Substitutions in a nanobody against an orphan protein from Paraglaciecola

The target was an orphan protein from Paraglaciecola, possibly a single domain of it: MKLIVGIIAGLVVFNSAANQSTNSAGSLNSTELVKIKKHYEQCVFEKGKLILKKSNLRDAMDFAPLACKKDLLQAKKYFLDRSMKIEVIEQLVDSIEEGIKIDLANELIKTF

The starting nanobody, numbered sequentially rather than by an antibody scheme, was: EVQLVESGGGLVQAGGSLRLSCVASGISISKNFLAWYRQPPGNERDWVATIKGENTNYADSVKGRFTVSRDNAKNTLYLQMNSLEPEDTATYYCWDAYHVIWGQGTLVTVSS

Modelled complex:
């Protein structure tokens, strides 16, 4: 990544610290991605457990991801700013959802 | 304990070819969304190619010259780079979308 040009006016240490906290458009920030993915995962697990308690496993698997779709769209928005083709972003977002659905199934089975 | 380790980088003349490898451990590459990224000196990390199952996608700048593939028996992702140009000089990274992890990178230098 091309860093923000540091100002030599006596705050060089400040500029070095600031460069570690942000990424520009077109690059991935692993910490931010983990946070976005974890937020979606937590929503899906919470809704899945609730639906399982009130209904059944099939309904939990079908509707928990739908109930959390807004959080998945945050991940899509994140990638739209990062120089990827839309079809690649769709495949990436689908892959995240697939993985979390698998983890949801494994999590809900533990409650039997 | 998911790890990605890139190798195969080096110095090559313009018009030449190079094959990069990314050995994965702790995951199976046959189903995961995997990507190659590259970071030119002094620039941001740019997307190069993706693979998920049989689906591959390429950045326009490398389409027709680069080919992503995998060997499931060796749990290894490949990037075949042909017709290399000086603009392809970069550190190349392997990335796993679901775990949000990178390899250490391998440097490719294309001399004119």
């Amino acid at each position: 990544m091309k860093l923000i040009v540091g100002i030599i006016a006596g705050l060089v240490v400040f500029n070095s610290a600031a460069n570690q906290s942000t990424n520009s458009a077109g690059s991935l920030n692993s910490t931010e991605l983990v946070k976005i993915k974890k937020h979606y995962e937590q929503c899906v697990f919470e809704k899945g457990k609730l639906i399982l308690k009130k209904s059944n496993l099939r309904d939990a698997m079908d509707f928990a991801p739908l109930a959390c779709k807004k959080d998945l769209l945050q991940a899509k928005k994140y990638f739209l700013d990062r120089s990827m083709k839309i079809e690649v972003i769709e495949q990436l977002v689908d892959s995240i959802e697939e993985g979390i659905k698998i983890d949801l199934a494994n999590e809900l089975i533990k409650t039997f | 304990e998911v790890q990605l380790v890139e190798s195969g980088g080096g110095l090559v003349q313009a018009g030449g070819s190079l094959r990069l490898s990314c050995v994965a451990s702790g995951i199976s590459i046959s189903k995961n969304f995997l990507a190659w990224y590259r970071q030119p000196p002094g620039n941001e990390r740019d997307w190069v190619a993706t693979i998920k199952g049989e689906n591959t996608n390429y950045a326009d700048s490398v389409k027709g010259r680069f080919t992503v593939s995998r060997d499931n028996a060796k749990n290894t992702l490949y990037l075949q780079m042909n017709s290399l140009e000086p603009e392809d000089t970069a550190t190349y990274y392997c990335w796993d979308a679901y775990h949000v992890i990178w390899g250490q990178g391998t440097l490719v230098t294309v001399s004119s």

All structures and binding effects described here were predicted, not measured.

Following V100I in CDR3, the binder was predicted to bind more tightly, and this mutant became the running best. Val100 had rested against the target's helical Ser30, Leu33 and Val34. Isoleucine kept those contacts and reached target Lys37, probably covering more nonpolar surface with its extra carbon. The binder's Glu44 also gained contact with target Asn23.

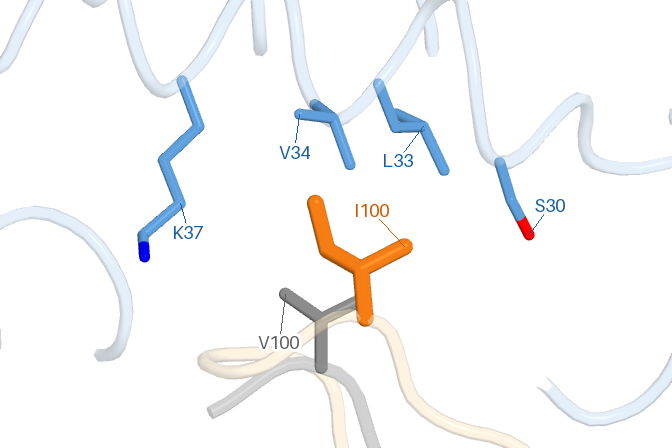
V100I beside target Ser30, Leu33, Val34 and Lys37, with the old side chain gray, the new one orange and target residues blue. In every panel, a dashed line is a polar contact in that particular model; the description keeps to bonds found in a majority of the models.

In the presence of K52L and Y58W in CDR2 and Y98T in CDR3, predicted binding appeared greatly diminished, and no reliable complex emerged. Binder Lys52 had touched target Ser95, and the backbone of binder Tyr58 had hydrogen-bonded to target Lys85. Binder Tyr98 had lain against the target's Lys37, Ile96, Gly99 and Ile100, with hydrogen bonds that included Asp103 and the Gly99 backbone. Threonine was probably too short to do the same, although no substitution was isolated.

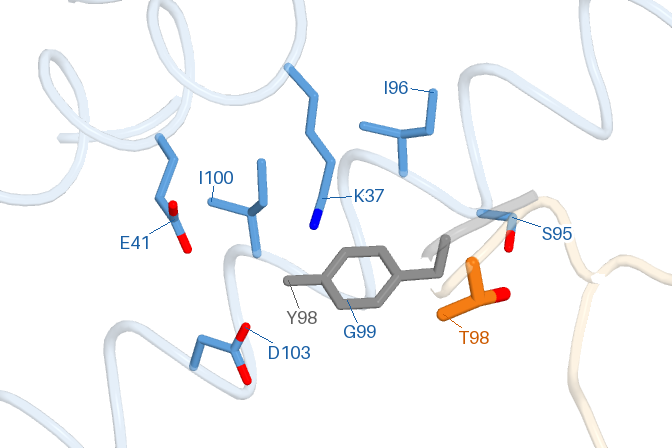
Y98T, overlaid on the earlier pose, near target Lys37, Ile96, Gly99 and Asp103.

Against the target, the Y98K mutant performed far worse in the prediction than the running best and could not be placed with confidence. Lysine might have paired with target Asp103, but it lacked tyrosine's flat ring and would have brought positive charge near target Lys37.

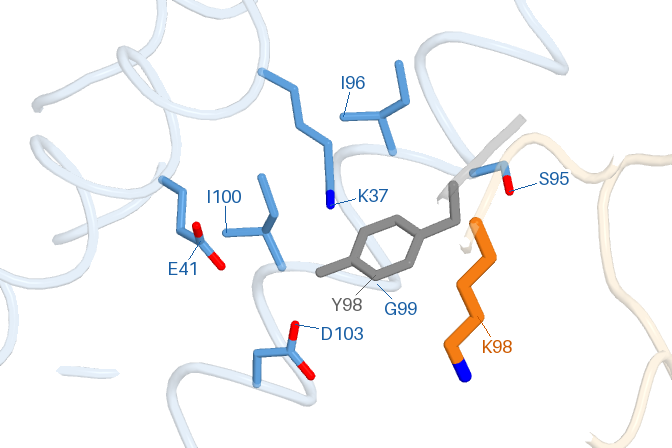
Y98K, overlaid on the earlier pose, near target Lys37, Ile100 and Asp103.

Following F33L in CDR1 with K52Y and N55K in CDR2, the binder was expected to bind more tightly, and all three substitutions were carried forward. Leu33 kept phenylalanine's contacts with target Gln91 and Leu92, lost Val88 and added a backbone hydrogen bond to Ser95. Whereas Lys52 had touched only target Ser95, Tyr52 lay along Gln91, Asp94 and Ser95, hydrogen-bonding to Asp94 and the Ser95 backbone. Lys55 settled against target Gln91, which asparagine had only grazed. Elsewhere, binder Tyr98 gained a hydrogen bond to the target's Ile100 backbone, while binder Glu44 and Ala97 lost their packing. A ring with a polar tip plausibly suited the polar helix face at position 52, but the gain belonged to the set.

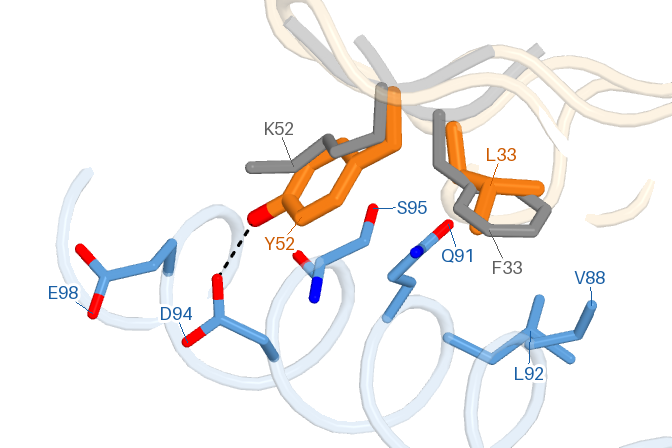
F33L and K52Y beside target Gln91, Leu92, Asp94 and Ser95.

In the presence of T50W in CDR2, modelled binding appeared sharply diminished, with no dependable binding mode. Thr50 had only brushed target Val88 and Gln91, and the gap there may have been too narrow for an indole ring.

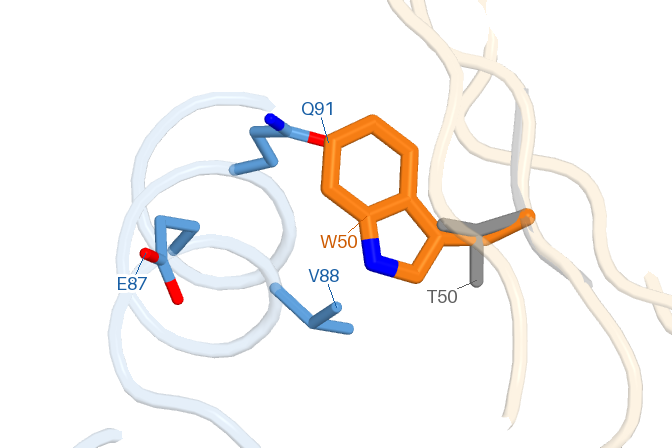
T50W, overlaid on the earlier pose, near target Glu87, Val88 and Gln91.

Against the target, the Y98R mutant was computed to perform far worse than the running best, and its placement was uncertain. Arginine offered a flat, hydrogen-bonding tip, but its charge and flexibility probably suited target Ile96 and Ile100 less well than tyrosine's ring did.

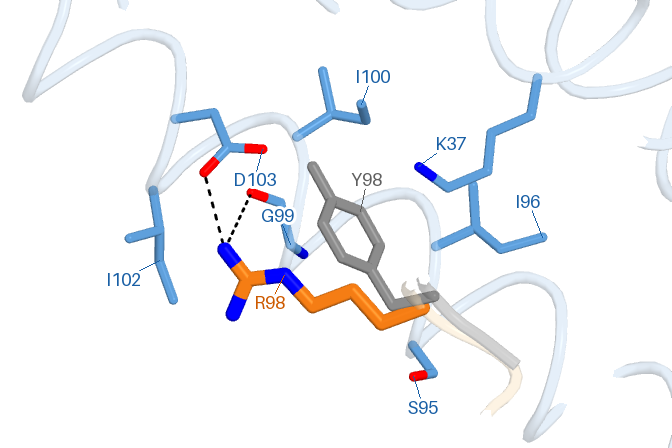
Y98R near target Lys37, Ile96, Ile100 and Asp103.

Following N57T in CDR2, the binder was predicted to bind much less tightly, without a well-defined complex. Asn57 had leaned on target Val88 and hydrogen-bonded to Gln91. The shorter, branched threonine may have been unable to reproduce that bond.

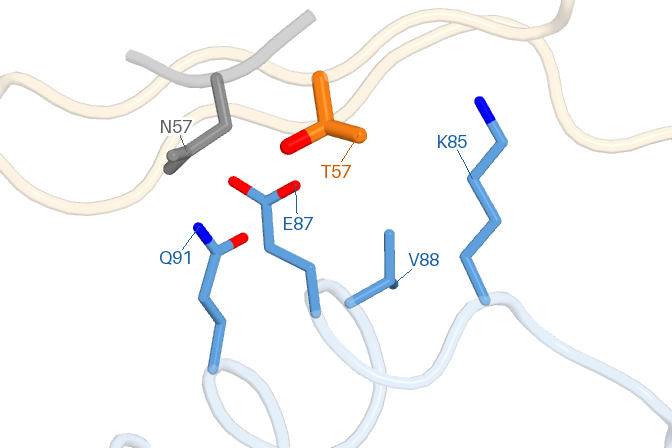
N57T near target Lys85, Glu87, Val88 and Gln91.

In the presence of L33E, Y58D and A97G, spread across the three CDRs, computed binding appeared greatly diminished and the docking was unreliable. Glutamate would have put a charge where binder Leu33 met target Leu92. Aspartate removed the ring from binder Tyr58, whose backbone had bonded to target Lys85, and glycine may have loosened CDR3 where Ala97 had skimmed target Leu92. These effects could not be separated.

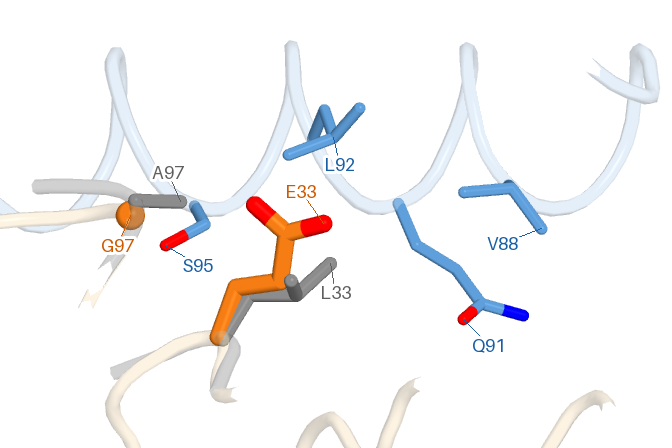
L33E and A97G, overlaid on the earlier pose, near target Val88, Gln91, Leu92 and Ser95.

Against the target, the Y98S mutant performed far worse in the model than the running best, yielding no trustworthy arrangement. Serine kept a hydroxyl, but probably could neither reach target Asp103 nor fill the space beside Ile96, Gly99 and Ile100.

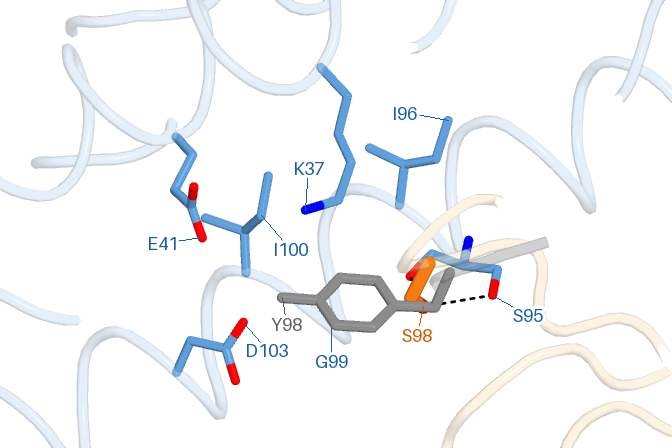
Y98S near target Ile96, Gly99, Ile100 and Asp103.

Following K31L in CDR1, the binder was expected to bind about as tightly as the running best, which was retained. Lysine and leucine both made only glancing contact with target Ile102, suggesting a peripheral position. Binder Tyr98 lost its packing against target Asp103 and its bond to the Ile100 backbone, at no evident cost.

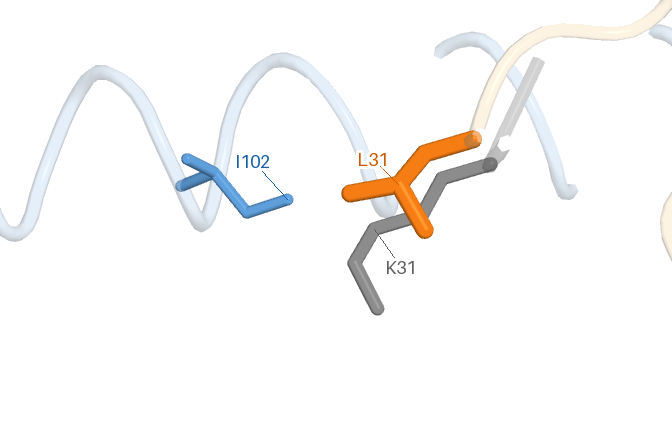
K31L beside target Ile102.

In the presence of N57Y, predicted binding appeared severely diminished, and the binder's position was unresolved. Tyrosine may have crowded target Val88 while giving up asparagine's hydrogen bond to target Gln91. Together with the threonine result, this suggested a need for the amide's particular size and geometry.

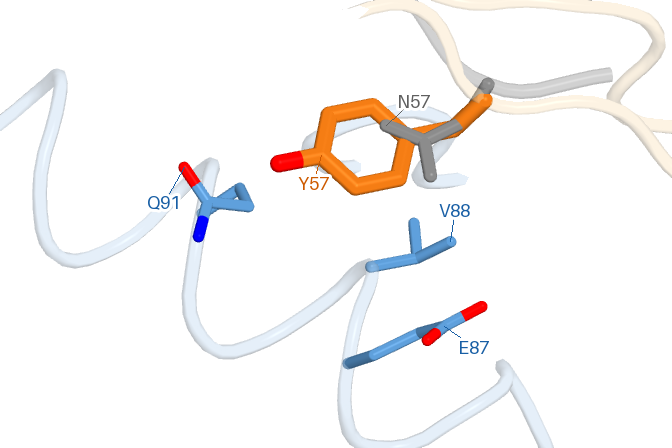
N57Y near target Glu87, Val88 and Gln91.

Against the target, the G53K mutant was predicted to perform better than the running best, and replaced it. Gly53 in CDR2 had made no consistent contact, whereas Lys53 formed a salt bridge with target Asp94. This probably helped by pairing with an acidic residue already engaged by binder Tyr52, without removing any existing side chain.

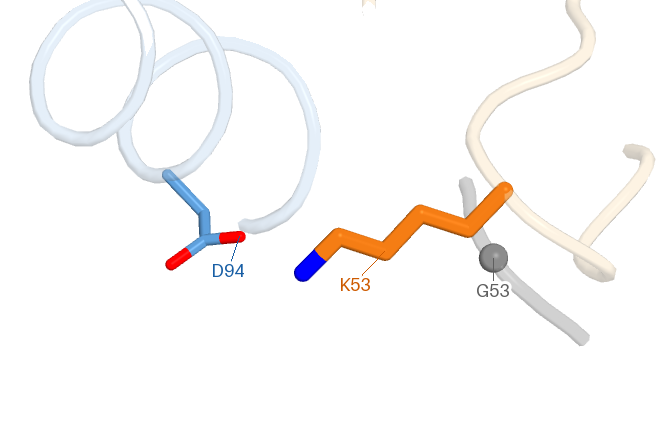
G53K beside target Asp94.

Following L33I, Y52V and Y98V, the binder was computed to bind far less tightly, and no credible complex was found. Isoleucine altered the shape presented to target Gln91 and Leu92. The valines lacked the rings and hydroxyls with which the tyrosines had engaged the target around Asp94 and Asp103. Those losses were likely causes, though the individual shares were unknown.

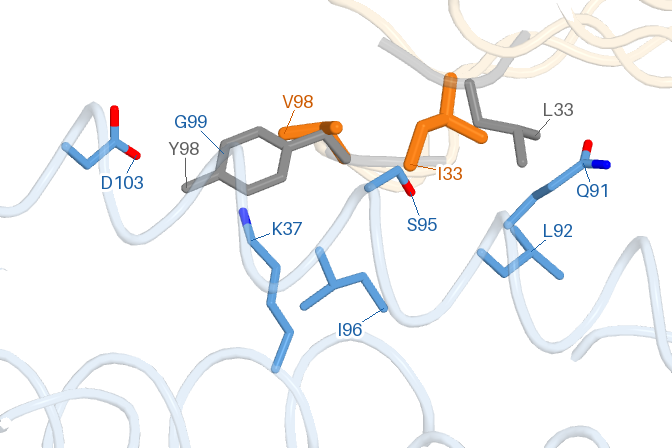
Y98V and L33I, overlaid on the earlier pose, near target Gln91, Leu92, Ile96 and Asp103.

In the presence of L33K, modelled binding appeared greatly diminished, with no convincing fit. Leu33 had packed against target Gln91 and Leu92, as phenylalanine had before it. Burying a charge beside that target leucine was probably costly, consistent with the mutant that contained Glu33.

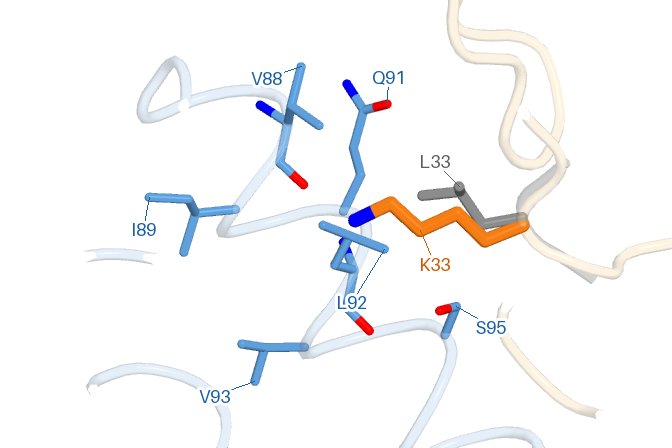
L33K, overlaid on the earlier pose, near target Val88, Gln91, Leu92 and Ser95.

Against the target, the Y52K mutant performed far worse in the prediction than the running best and lacked a reliable orientation. The reversion removed the tyrosine that had spanned target Gln91, Asp94 and Ser95. Earlier designs had accommodated Lys52, so the cost apparently depended on context, perhaps on the positive charge since added by binder Lys53 and Lys55.

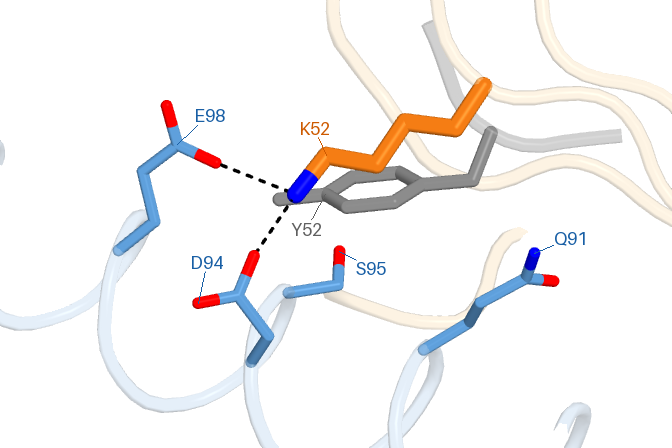
Y52K near target Gln91, Asp94, Ser95 and Glu98.

Following T50K, the binder was expected to bind much less tightly, and the complex was poorly defined. Like tryptophan, lysine was larger than the threonine that had lightly touched target Val88 and Gln91, again suggesting limited room.

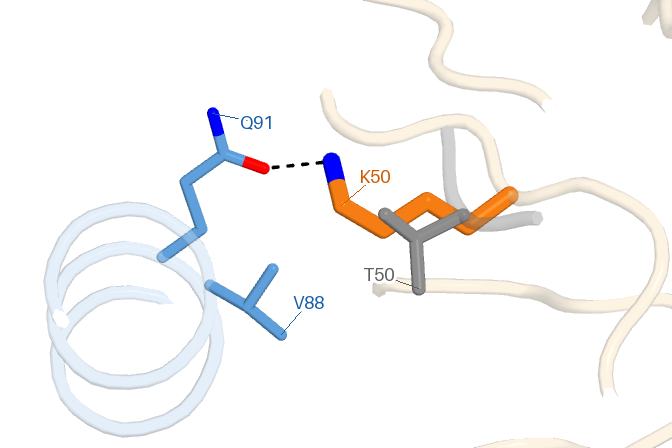
T50K near target Val88 and Gln91.

In the presence of Y52L, computed binding appeared sharply diminished, without a dependable placement. Leucine retained nonpolar bulk but could not supply tyrosine's hydrogen bonds to target Asp94 and the Ser95 backbone. Hydrophobicity alone therefore seemed insufficient here.

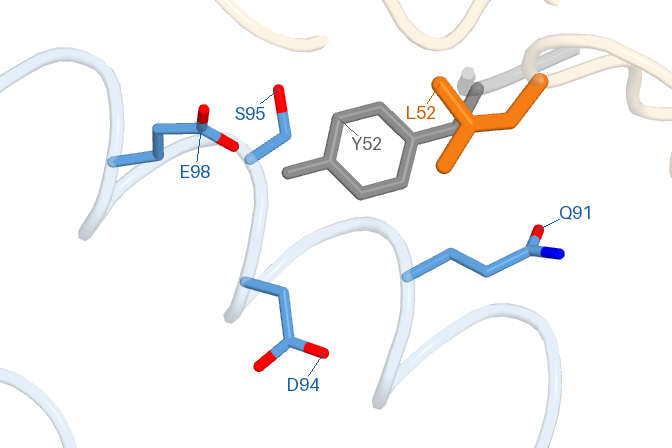
Y52L near target Gln91, Asp94, Ser95 and Glu98.

Against the target, the mutant combining K55L, N57L and Y98F was predicted to perform far worse than the running best, with no clear binding mode. The leucines replaced polar binder residues that had contacted target Gln91, and phenylalanine kept the ring at position 98 but lost the hydroxyl available to target Asp103. Because substitutions at position 57 had been damaging alone, this mutant did not establish whether that hydroxyl was required.

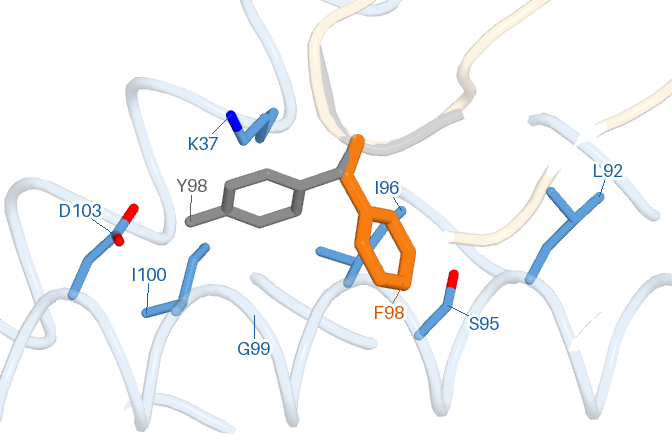
Y98F, overlaid on the earlier pose, near target Lys37, Gly99, Ile100 and Asp103.

The best design overall carried F33L, K52Y, G53K, N55K and V100I. It was predicted to bind far better than the starting nanobody, through a confidently modelled interface, and had this sequence: EVQLVESGGGLVQAGGSLRLSCVASGISISKNLLAWYRQPPGNERDWVATIYKEKTNYADSVKGRFTVSRDNAKNTLYLQMNSLEPEDTATYYCWDAYHIIWGQGTLVTVSS

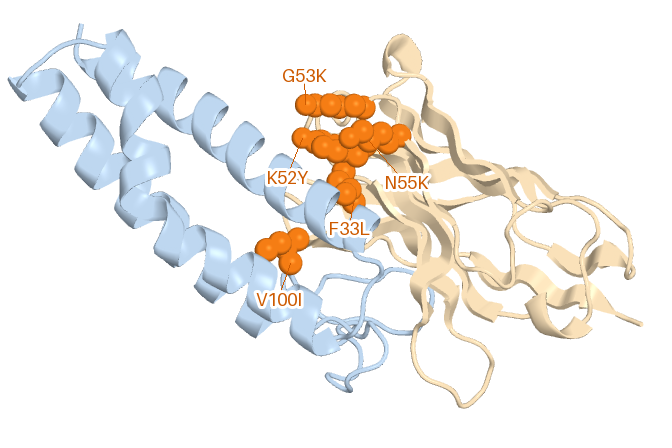
The final complex, with the target pale blue, the binder pale orange and side chains that differ from the start shown as orange spheres.

The predictions favored a binder with tyrosines at positions 52 and 98, combining packing with hydrogen bonds near target Asp94 and Asp103, respectively. They also favored Lys53 opposite target Asp94, Ile100 against target Leu33, Val34 and Lys37, a nonpolar residue at position 33 against target Leu92, and Asn57 bonded to target Gln91. Lys55 was supported only in combination, and position 31 accepted either lysine or leucine. Untested binder residues completed the interface: Tyr37, Trp95 and Trp102 around target Leu28, Trp47 against target Lys85 and Val88, and Asp60 in a salt bridge with target Lys85. The predictions disfavored charge at binder position 33, larger side chains in place of Thr50, and every tested replacement of Tyr52, Asn57 or Tyr98.